The target was a DivIVA domain-containing protein from Nocardioides, possibly a single domain of it: MALSPHDIESQRFTPVRLRHGYEMSAVDELLDQASAAHTALIQENDDLEARRVDPREVPGGPATMRVMRPEAVREARFEQVRWREGYDIGEVDDFLAAVEASLRELHQRNDALHRG

The starting binder was an antibody Fv: VH: DVQLQESGPSLVKPSQTLSLTCSVTGDSISRHHWSWIRKFPGNRLEYMGYVNKKGKPYYNPSLKSRISITRDTSKNQYYLDLNSVTTEDTATYYCANGDLSYWGQGTLVTVSA VL: DIVLTQSPATLSVTPGNSVSLSCRASQSVSMSFHWYQQKSHESPRLLIKFISMRASGIPSRFSGSGSGTDFTLSINSVETEDFGMYFCQQYSNNLYTFGGGTKLEIK

Predicted starting complex, target first:
Amino acid sequence: MALSPHDIESQRFTPVRLRHGYEMSAVDELLDQASAAHTALIQENDDLEARRVDPREVPGGPATMRVMRPEAVREARFEQVRWREGYDIGEVDDFLAAVEASLRELHQRNDALHRG
Amino acid sequence: DVQLQESGPSLVKPSQTLSLTCSVTGDSISRHHWSWIRKFPGNRLEYMGYVNKKGKPYYNPSLKSRISITRDTSKNQYYLDLNSVTTEDTATYYCANGDLSYWGQGTLVTVSA
Amino acid sequence: DIVLTQSPATLSVTPGNSVSLSCRASQSVSMSFHWYQQKSHESPRLLIKFISMRASGIPSRFSGSGSGTDFTLSINSVETEDFGMYFCQQYSNNLYTFGGGTKLEIK
């Protein structure tokens, strides 16, 4: 099952200062890209399943070829910070695992719908 | 850690506007979504709506003609206005963050003549 | 709109026993499915997010499962601090909806 863009946009992480945390803006930027990918894939998958659009006529080609892929989430690395606020590392890692799995499902569904 | 605190009147007359403030400490309201929820007598919870990171609101369709959620990032506060209240709007009102992991303590608002 | 129906409305249990609380959705729901606890005179507290992920600080005796329309919150070996209300919640179509709640009370 996939996350919604709202789930990604509303996720909060605990700020930490007295231990290492992930640099906040880098995490936020990755999640913004993930949310945009979810939006595009969900909309296109829904349109294809409802037959509102022909797979061969999707503007700009399949969404799976245009948006962030699950490997980008898995391979993401963030600067660790101390002495200023960062996000709790465990919370970010746990949530990114869910984001990667969700994004993989949406890409696989998009691929399948474009094949036929 | 983040703390949320509701403030506003505890008694509102029918047909008036219910106005509440949520004061947030420990985090910037411009980075997250912020929600209003209410709990009626009898333990029924109703999600009322939220304001997103960009200040755009989204409302429960059942309330859409009566509700307004706004924010003031300089005060780190966001607000609920519910117009034309009736006794059926009597509830405990909560503010909460976007993923509902942090809640205010709640404020009971009674609508009575 | 999606309606969440929780059962039973009230569940009486002796501490130490295990319980399961049910939430049924009127339509299939996504990963945007969560559980909350509310004790007397307290605010709701997030227990389980995304069906099965425990929120920070939630004891391992709480677990969530389910898919589609049927979801379960399990409490293994109920403790005295667990009594109170439990609500399920989902998000779809720009709307959160809550179940009617299950009251967990001491037998």

The site comprised the target's N-terminal residues Met1 to Ser4, the helical His6, Asp7, Glu9 and Ser10, and a loop bearing Gln11, Arg12 and Pro15. Met24, Asp32 and Tyr87 completed it.

Binder residues carry HC or LC for the heavy or light chain, and numbering is sequential along each chain. All structures and binding changes were computed, not measured in the lab. Each step was compared with the current lead, initially the starting binder.

## Step 1: HC 53 and 98, LC 96

HC K53N, HC G98T and LC Y96S together ranked far lower. HC Lys53 had formed a salt bridge with target Asp32, LC Tyr96 had hydrogen-bonded to target His6, and HC Gly98 had grazed target His6 and Ser10. Lost bonds or crowding at the former glycine could have been responsible, but the variant could not be placed reliably.

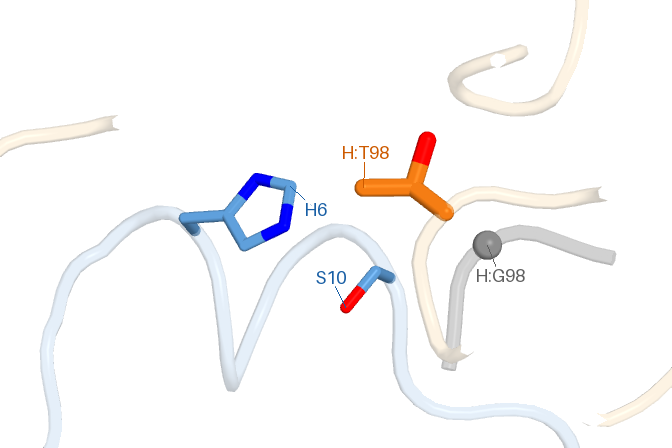
HC G98T near target His6 and Ser10, with the old side chain gray, the new one orange and target residues blue. Here and below, any dashes link polar atoms that lie close in one sampled model; a bond that most other predictions lack is treated as absent in the text.

## Step 2: Three tyrosines

HC Y102D with LC Y91Q and Y96P was predicted to destabilize the complex greatly. HC Tyr102 had rested against target Arg12, and both LC tyrosines, in CDR-L3, against target His6. No dependable binding mode emerged, perhaps because so much aromatic surface disappeared at once.

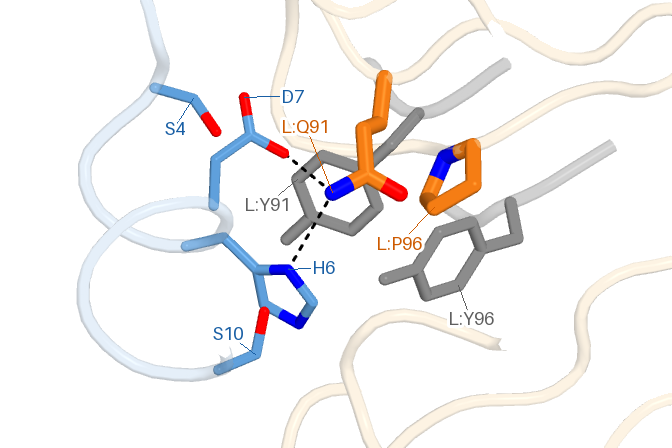
LC Y91Q and Y96P beside target Ser4, His6, Asp7 and Ser10.

## Step 3: HC 33 and 50

With HC H33K and Y50H, predicted affinity fell sharply. HC His33 in CDR-H1 had lain against target Glu9 and Ser10, and HC Tyr50 in CDR-H2 against target His6. Lysine can pair with glutamate, but the structure was too uncertain to show such a bridge.

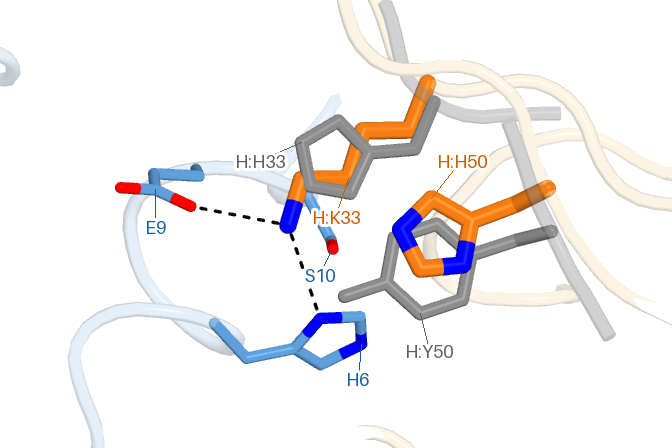
HC H33K and Y50H with target His6, Glu9 and Ser10.

## Step 4: HC 26 and LC 91

Combining HC G26R with LC Y91N was expected to hurt badly. The first change put a positive charge where glycine had skimmed the positive target Arg12, and the second removed a ring from beside target His6. Repulsion and lost packing were both plausible, though the new contacts remained unresolved.

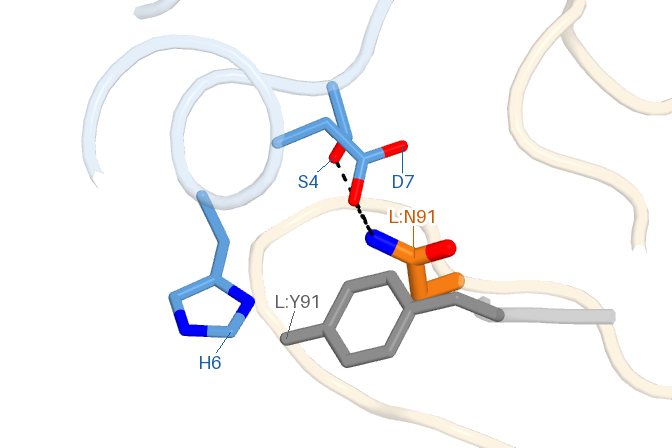
LC Y91N near target Ser4, His6 and Asp7.

## Step 5: LC 51 and 91

LC I51V and Y91S left predicted affinity about the same. The shorter LC Val51 lost steady contact with target Met1. LC Ser91 traded packing against target His6 for a hydrogen bond to target Asp7 and a backbone hydrogen bond with target Ser4. Elsewhere, HC Asp27, Arg31 and Asn97 gained contact with target Pro15, Met24 and Arg12, respectively. Gains may have balanced losses, and the starting binder remained the current lead.

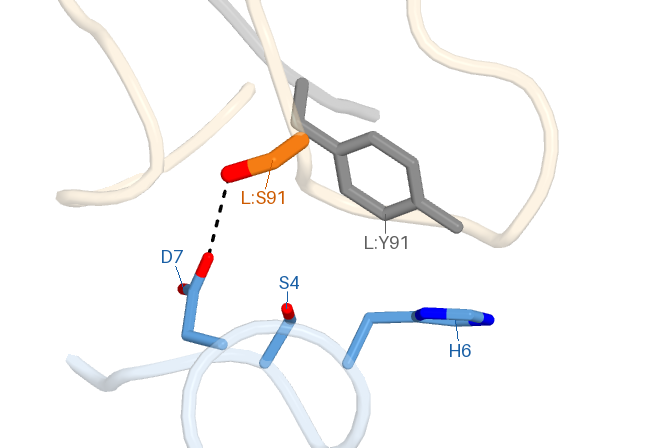
LC Y91S near target Ser4, His6 and Asp7.

## Step 6: HC 53, LC 30 and 32

A variant carrying HC K53S, LC S30G and LC S32T ranked much lower. It lacked the lysine that had bridged to target Asp32. In CDR-L1, LC Ser30 had brushed target Met1 and Ala2, while LC Ser32 had hydrogen-bonded to target Asp7. Threonine kept a hydroxyl, but the model could not establish whether that bond survived.

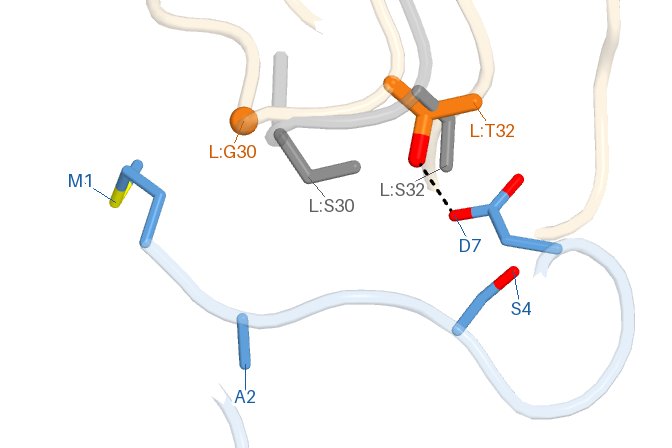
LC S32T and S30G with target Met1, Ala2, Ser4 and Asp7.

## Step 7: HC 27 and LC 96

Predicted affinity fell with HC D27S and LC Y96G. Serine could not reproduce the salt bridge from HC Asp27 to target Arg12, and glycine offered target His6 neither ring nor hydroxyl. Either loss might have mattered, and the variant's placement was uncertain.

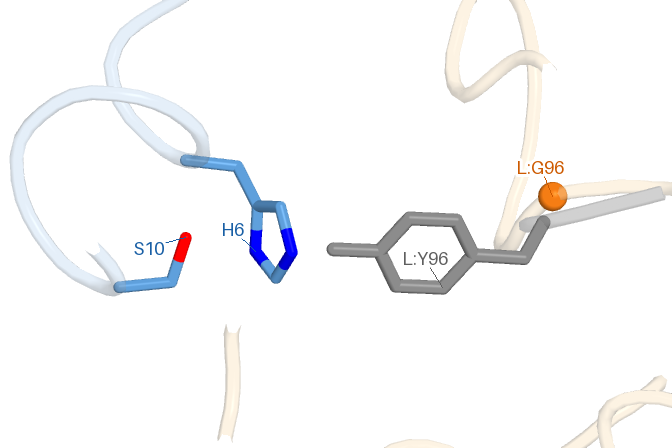
LC Y96G, overlaid on the earlier design's pose, near target His6 and Ser10.

## Step 8: HC 53 and 102, LC 96

HC K53R, HC Y102Q and LC Y96I were expected to hurt. Arginine preserved the charge that had faced target Asp32, but the tyrosines against target Arg12 and His6 were gone. Their loss was a possible cause, with no trustworthy structure to confirm it.

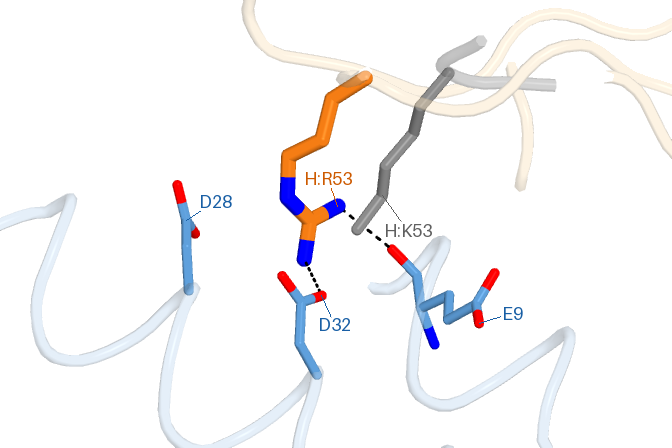
HC K53R with target Glu9, Asp28 and Asp32.

## Step 9: HC 50 and 99, LC 31

HC Y50H, HC D99N and LC M31L were predicted to stabilize the complex, and all three entered the current lead. LC Leu31 kept methionine's hydrophobic contact with target Met1 and Ala2. HC Asn99 in CDR-H3 leaned on target Ser10, whereas aspartate had met target Gln11 and hydrogen-bonded to the backbone of target Arg12.

HC His50 only grazed target His6, against which LC Tyr96 also stopped packing, while HC Asp27 and Arg31 reached target Pro15 and Met24. These mixed shifts did not clearly explain the gain.

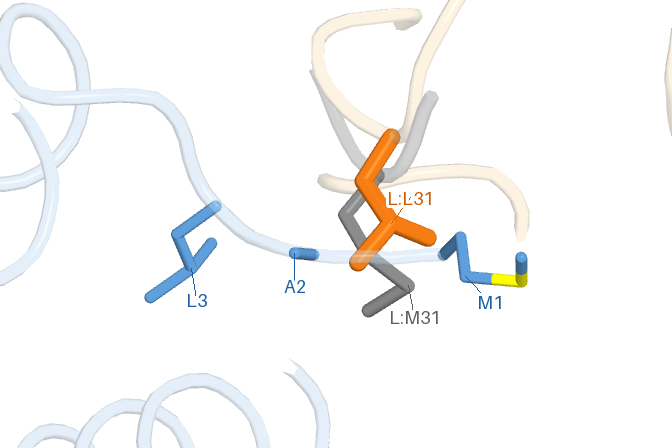
LC M31L beside target Met1, Ala2 and Leu3.

## Step 10: HC 32, LC 50 and 96

HC H32Y, LC F50K and LC Y96N ranked far below the current lead. HC His32 had contacted target Arg12, LC Tyr96 had hydrogen-bonded to target His6, and LC Phe50 in CDR-L2 had covered target Leu3, Asp7 and Phe95. Lysine may have suited that largely hydrophobic patch poorly, although the new arrangement was unclear.

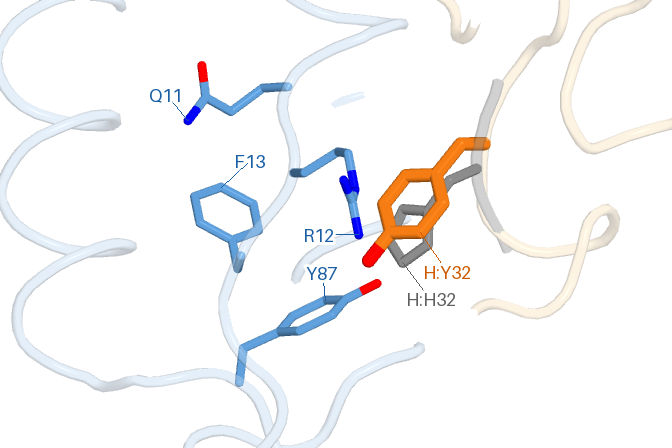
HC H32Y with target Gln11, Arg12, Phe13 and Tyr87.

## Step 11: HC 27 and 99, LC 91

After HC D27A, HC N99R and LC Y91F, predicted affinity fell steeply. Alanine could not form the salt bridge to target Arg12, and phenylalanine lacked the hydroxyl of LC Tyr91, which by then hydrogen-bonded to target His6. Arginine added bulk and charge where HC Asn99 had met target Ser10. No reliable geometry separated these possible causes.

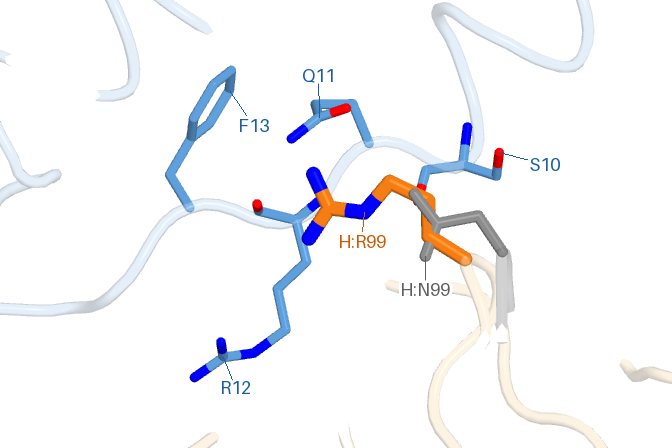
HC N99R, overlaid on the earlier design's pose, near target Ser10, Gln11, Arg12 and Phe13.

## Step 12: LC 30 and 91

With LC S30D and Y91W, predicted affinity rose greatly, and both changes joined the current lead. LC Ser30 had made no steady contact, but LC Asp30 settled against target Met1 and Ala2 and hydrogen-bonded to the latter's backbone. LC Trp91 packed against target His6 without tyrosine's hydrogen bond, and LC Leu31 also reached target Leu3.

A carboxylate can accept a bond from an exposed backbone NH, and an indole offers histidine a broad face. Either or both could have produced the gain.

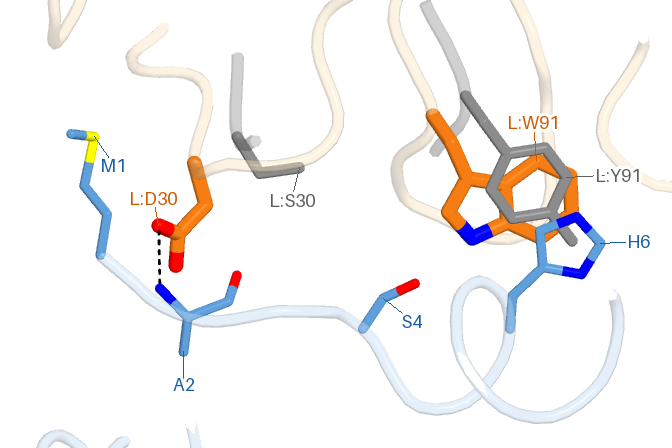
LC Y91W and S30D with target Met1, Ala2, Ser4 and His6.

## Step 13: HC 27 and LC 31

HC D27R plus LC L31H was predicted to destabilize the complex severely. The salt-bridge partner of target Arg12 became positive, and a polar ring replaced the leucine against target Met1, Ala2 and Leu3. Both looked like chemical mismatches, though the model gave no firm placement.

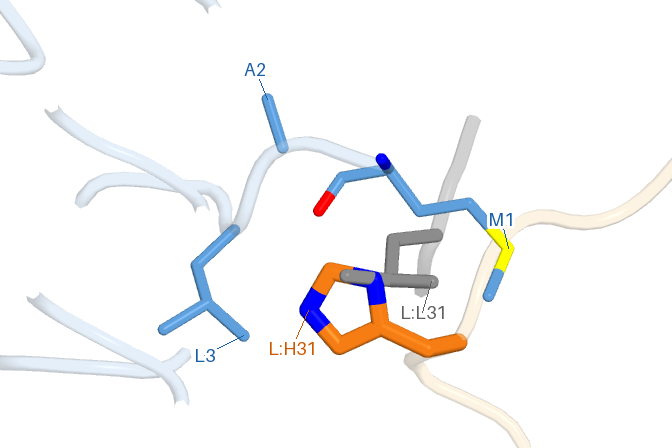
LC L31H beside target Met1, Ala2 and Leu3.

## Step 14: HC 33 and LC 31

The pair HC H33K and LC L31F ranked much lower. HC His33 had contacted target Glu9, and LC Leu31 the target's first three residues, where phenylalanine may have been too bulky. The new contacts were uncertain, and as in step 3, the lysine's own effect was not isolated.

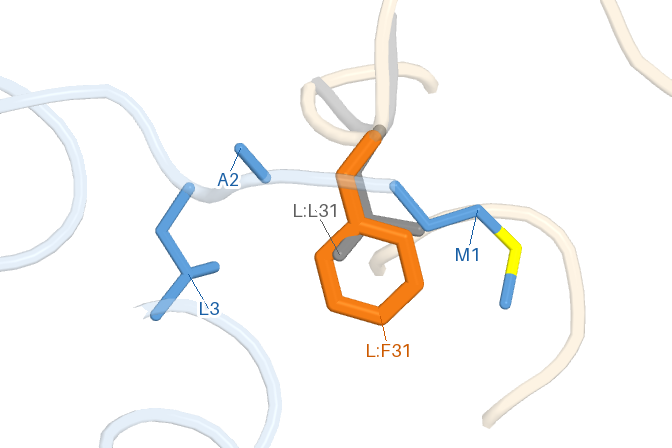
LC L31F beside target Met1, Ala2 and Leu3.

## Step 15: Two aspartates

HC D27F and LC D30L were expected to hurt greatly. Hydrophobic side chains could supply neither the salt bridge to target Arg12 nor a hydrogen bond to the backbone of target Ala2. Those losses may explain why no convincing complex was modelled.

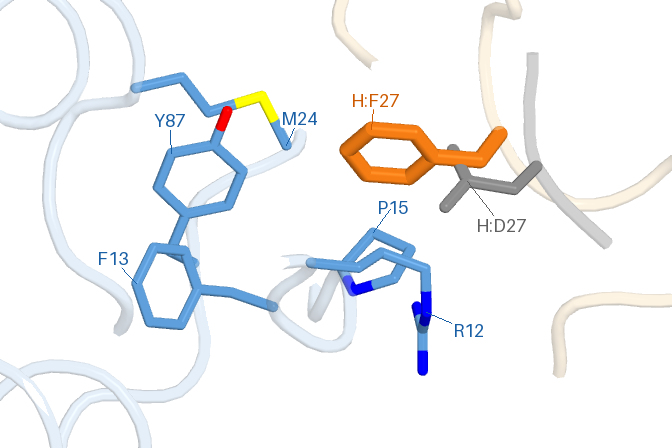
HC D27F among target Arg12, Phe13, Pro15, Met24 and Tyr87.

## Step 16: HC 31 and LC 30

Predicted affinity dropped sharply with HC R31K and LC D30T. HC Lys31 lost arginine's faint contact with target Met24 and Tyr87. LC Thr30 merely skimmed target Met1 and Ala2, without aspartate's hydrogen bond. New hydrogen bonds from LC Leu31 to target Ala2, between backbones, and from LC Ser32 to target Ser4 apparently did not compensate.

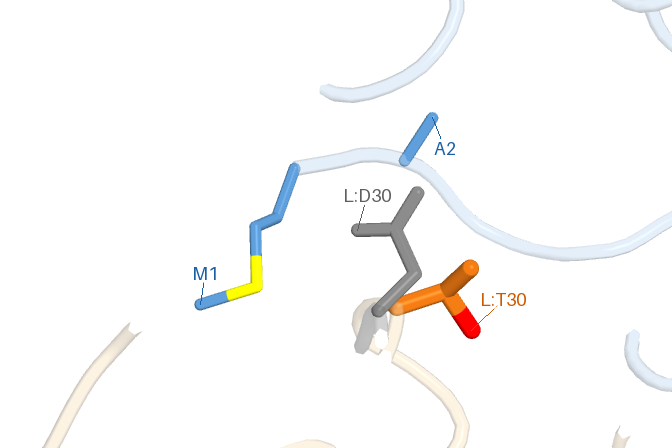
LC D30T beside target Met1 and Ala2.

## Step 17: HC 31 and 97

HC R31D with HC N97W ranked lower. HC Asp31 gave up the light contact with target Met24 and Tyr87. HC Trp97 pressed against target Arg12, which asparagine had only brushed, and HC Asn99 gained a backbone hydrogen bond with target Ser10. However, HC Val2 and His32 lost their packing against target Arg12, suggesting that the large ring displaced existing partners.

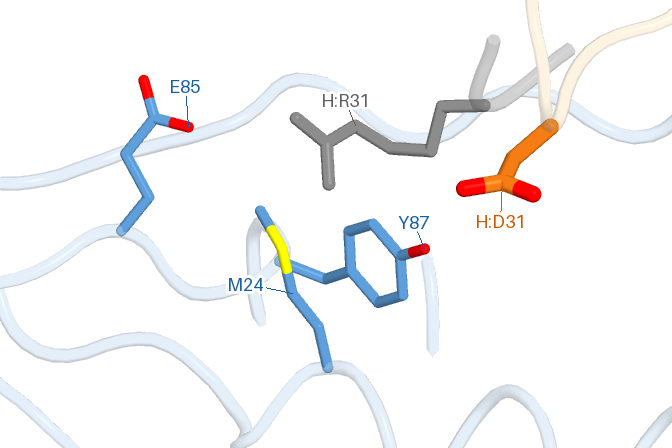
HC R31D with target Met24, Glu85 and Tyr87.

## Step 18: HC 98, LC 31 and 50

Together, HC G98L, LC L31I and LC F50K were predicted to destabilize the complex strongly. Leucine may have crowded target His6 and Ser10, which HC Gly98 had grazed. Isoleucine altered the shape facing target Met1 to Leu3, and lysine replaced the ring against target Leu3 and Asp7. The structure was too doubtful to assign a cause.

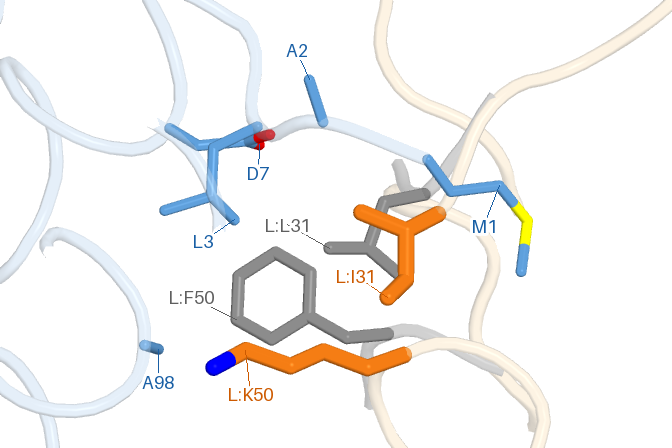
LC F50K and L31I, overlaid on the earlier design's pose, near target Met1, Ala2, Leu3 and Asp7.

## What the predictions favored

The best design came from step 12: VH: DVQLQESGPSLVKPSQTLSLTCSVTGDSISRHHWSWIRKFPGNRLEYMGHVNKKGKPYYNPSLKSRISITRDTSKNQYYLDLNSVTTEDTATYYCANGNLSYWGQGTLVTVSA VL: DIVLTQSPATLSVTPGNSVSLSCRASQSVDLSFHWYQQKSHESPRLLIKFISMRASGIPSRFSGSGSGTDFTLSINSVETEDFGMYFCQQWSNNLYTFGGGTKLEIK

It carried HC Y50H and D99N with LC S30D, M31L and Y91W. It ranked far higher than the start, and its interface was predicted with moderate confidence.

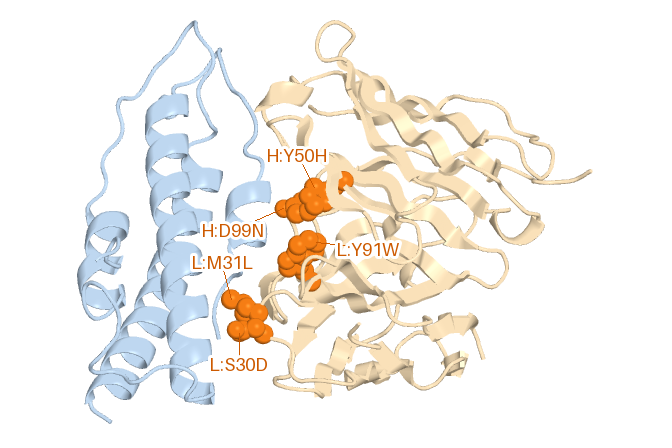
The whole final complex, with the target pale blue, the binder pale orange and side chains that differ from the start as orange spheres.

Because changes always came in groups, preferences at single positions remained inferences. At the target's N-terminus, the predictions favored a hydrogen-bond acceptor, LC Asp30, alongside hydrophobic LC Leu31, Phe50 and Ile51. Along the helix, they favored aromatic LC Trp91 and hydrogen-bonding LC Tyr96 at target His6, the small hydroxyl side chain of LC Ser32 at target Asp7, and HC His33 at target Glu9. A ring at LC 91 was not essential, since serine was tolerated in one pairing. Target Arg12 was best served by acidic HC Asp27, with HC Val2 and His32 packed alongside.

The predictions disfavored combinations that removed the aspartate at HC 27 or LC 30, replaced LC Tyr96 or Leu31, put lysine at HC 33 or LC 50, or added bulk at HC 97 or 98.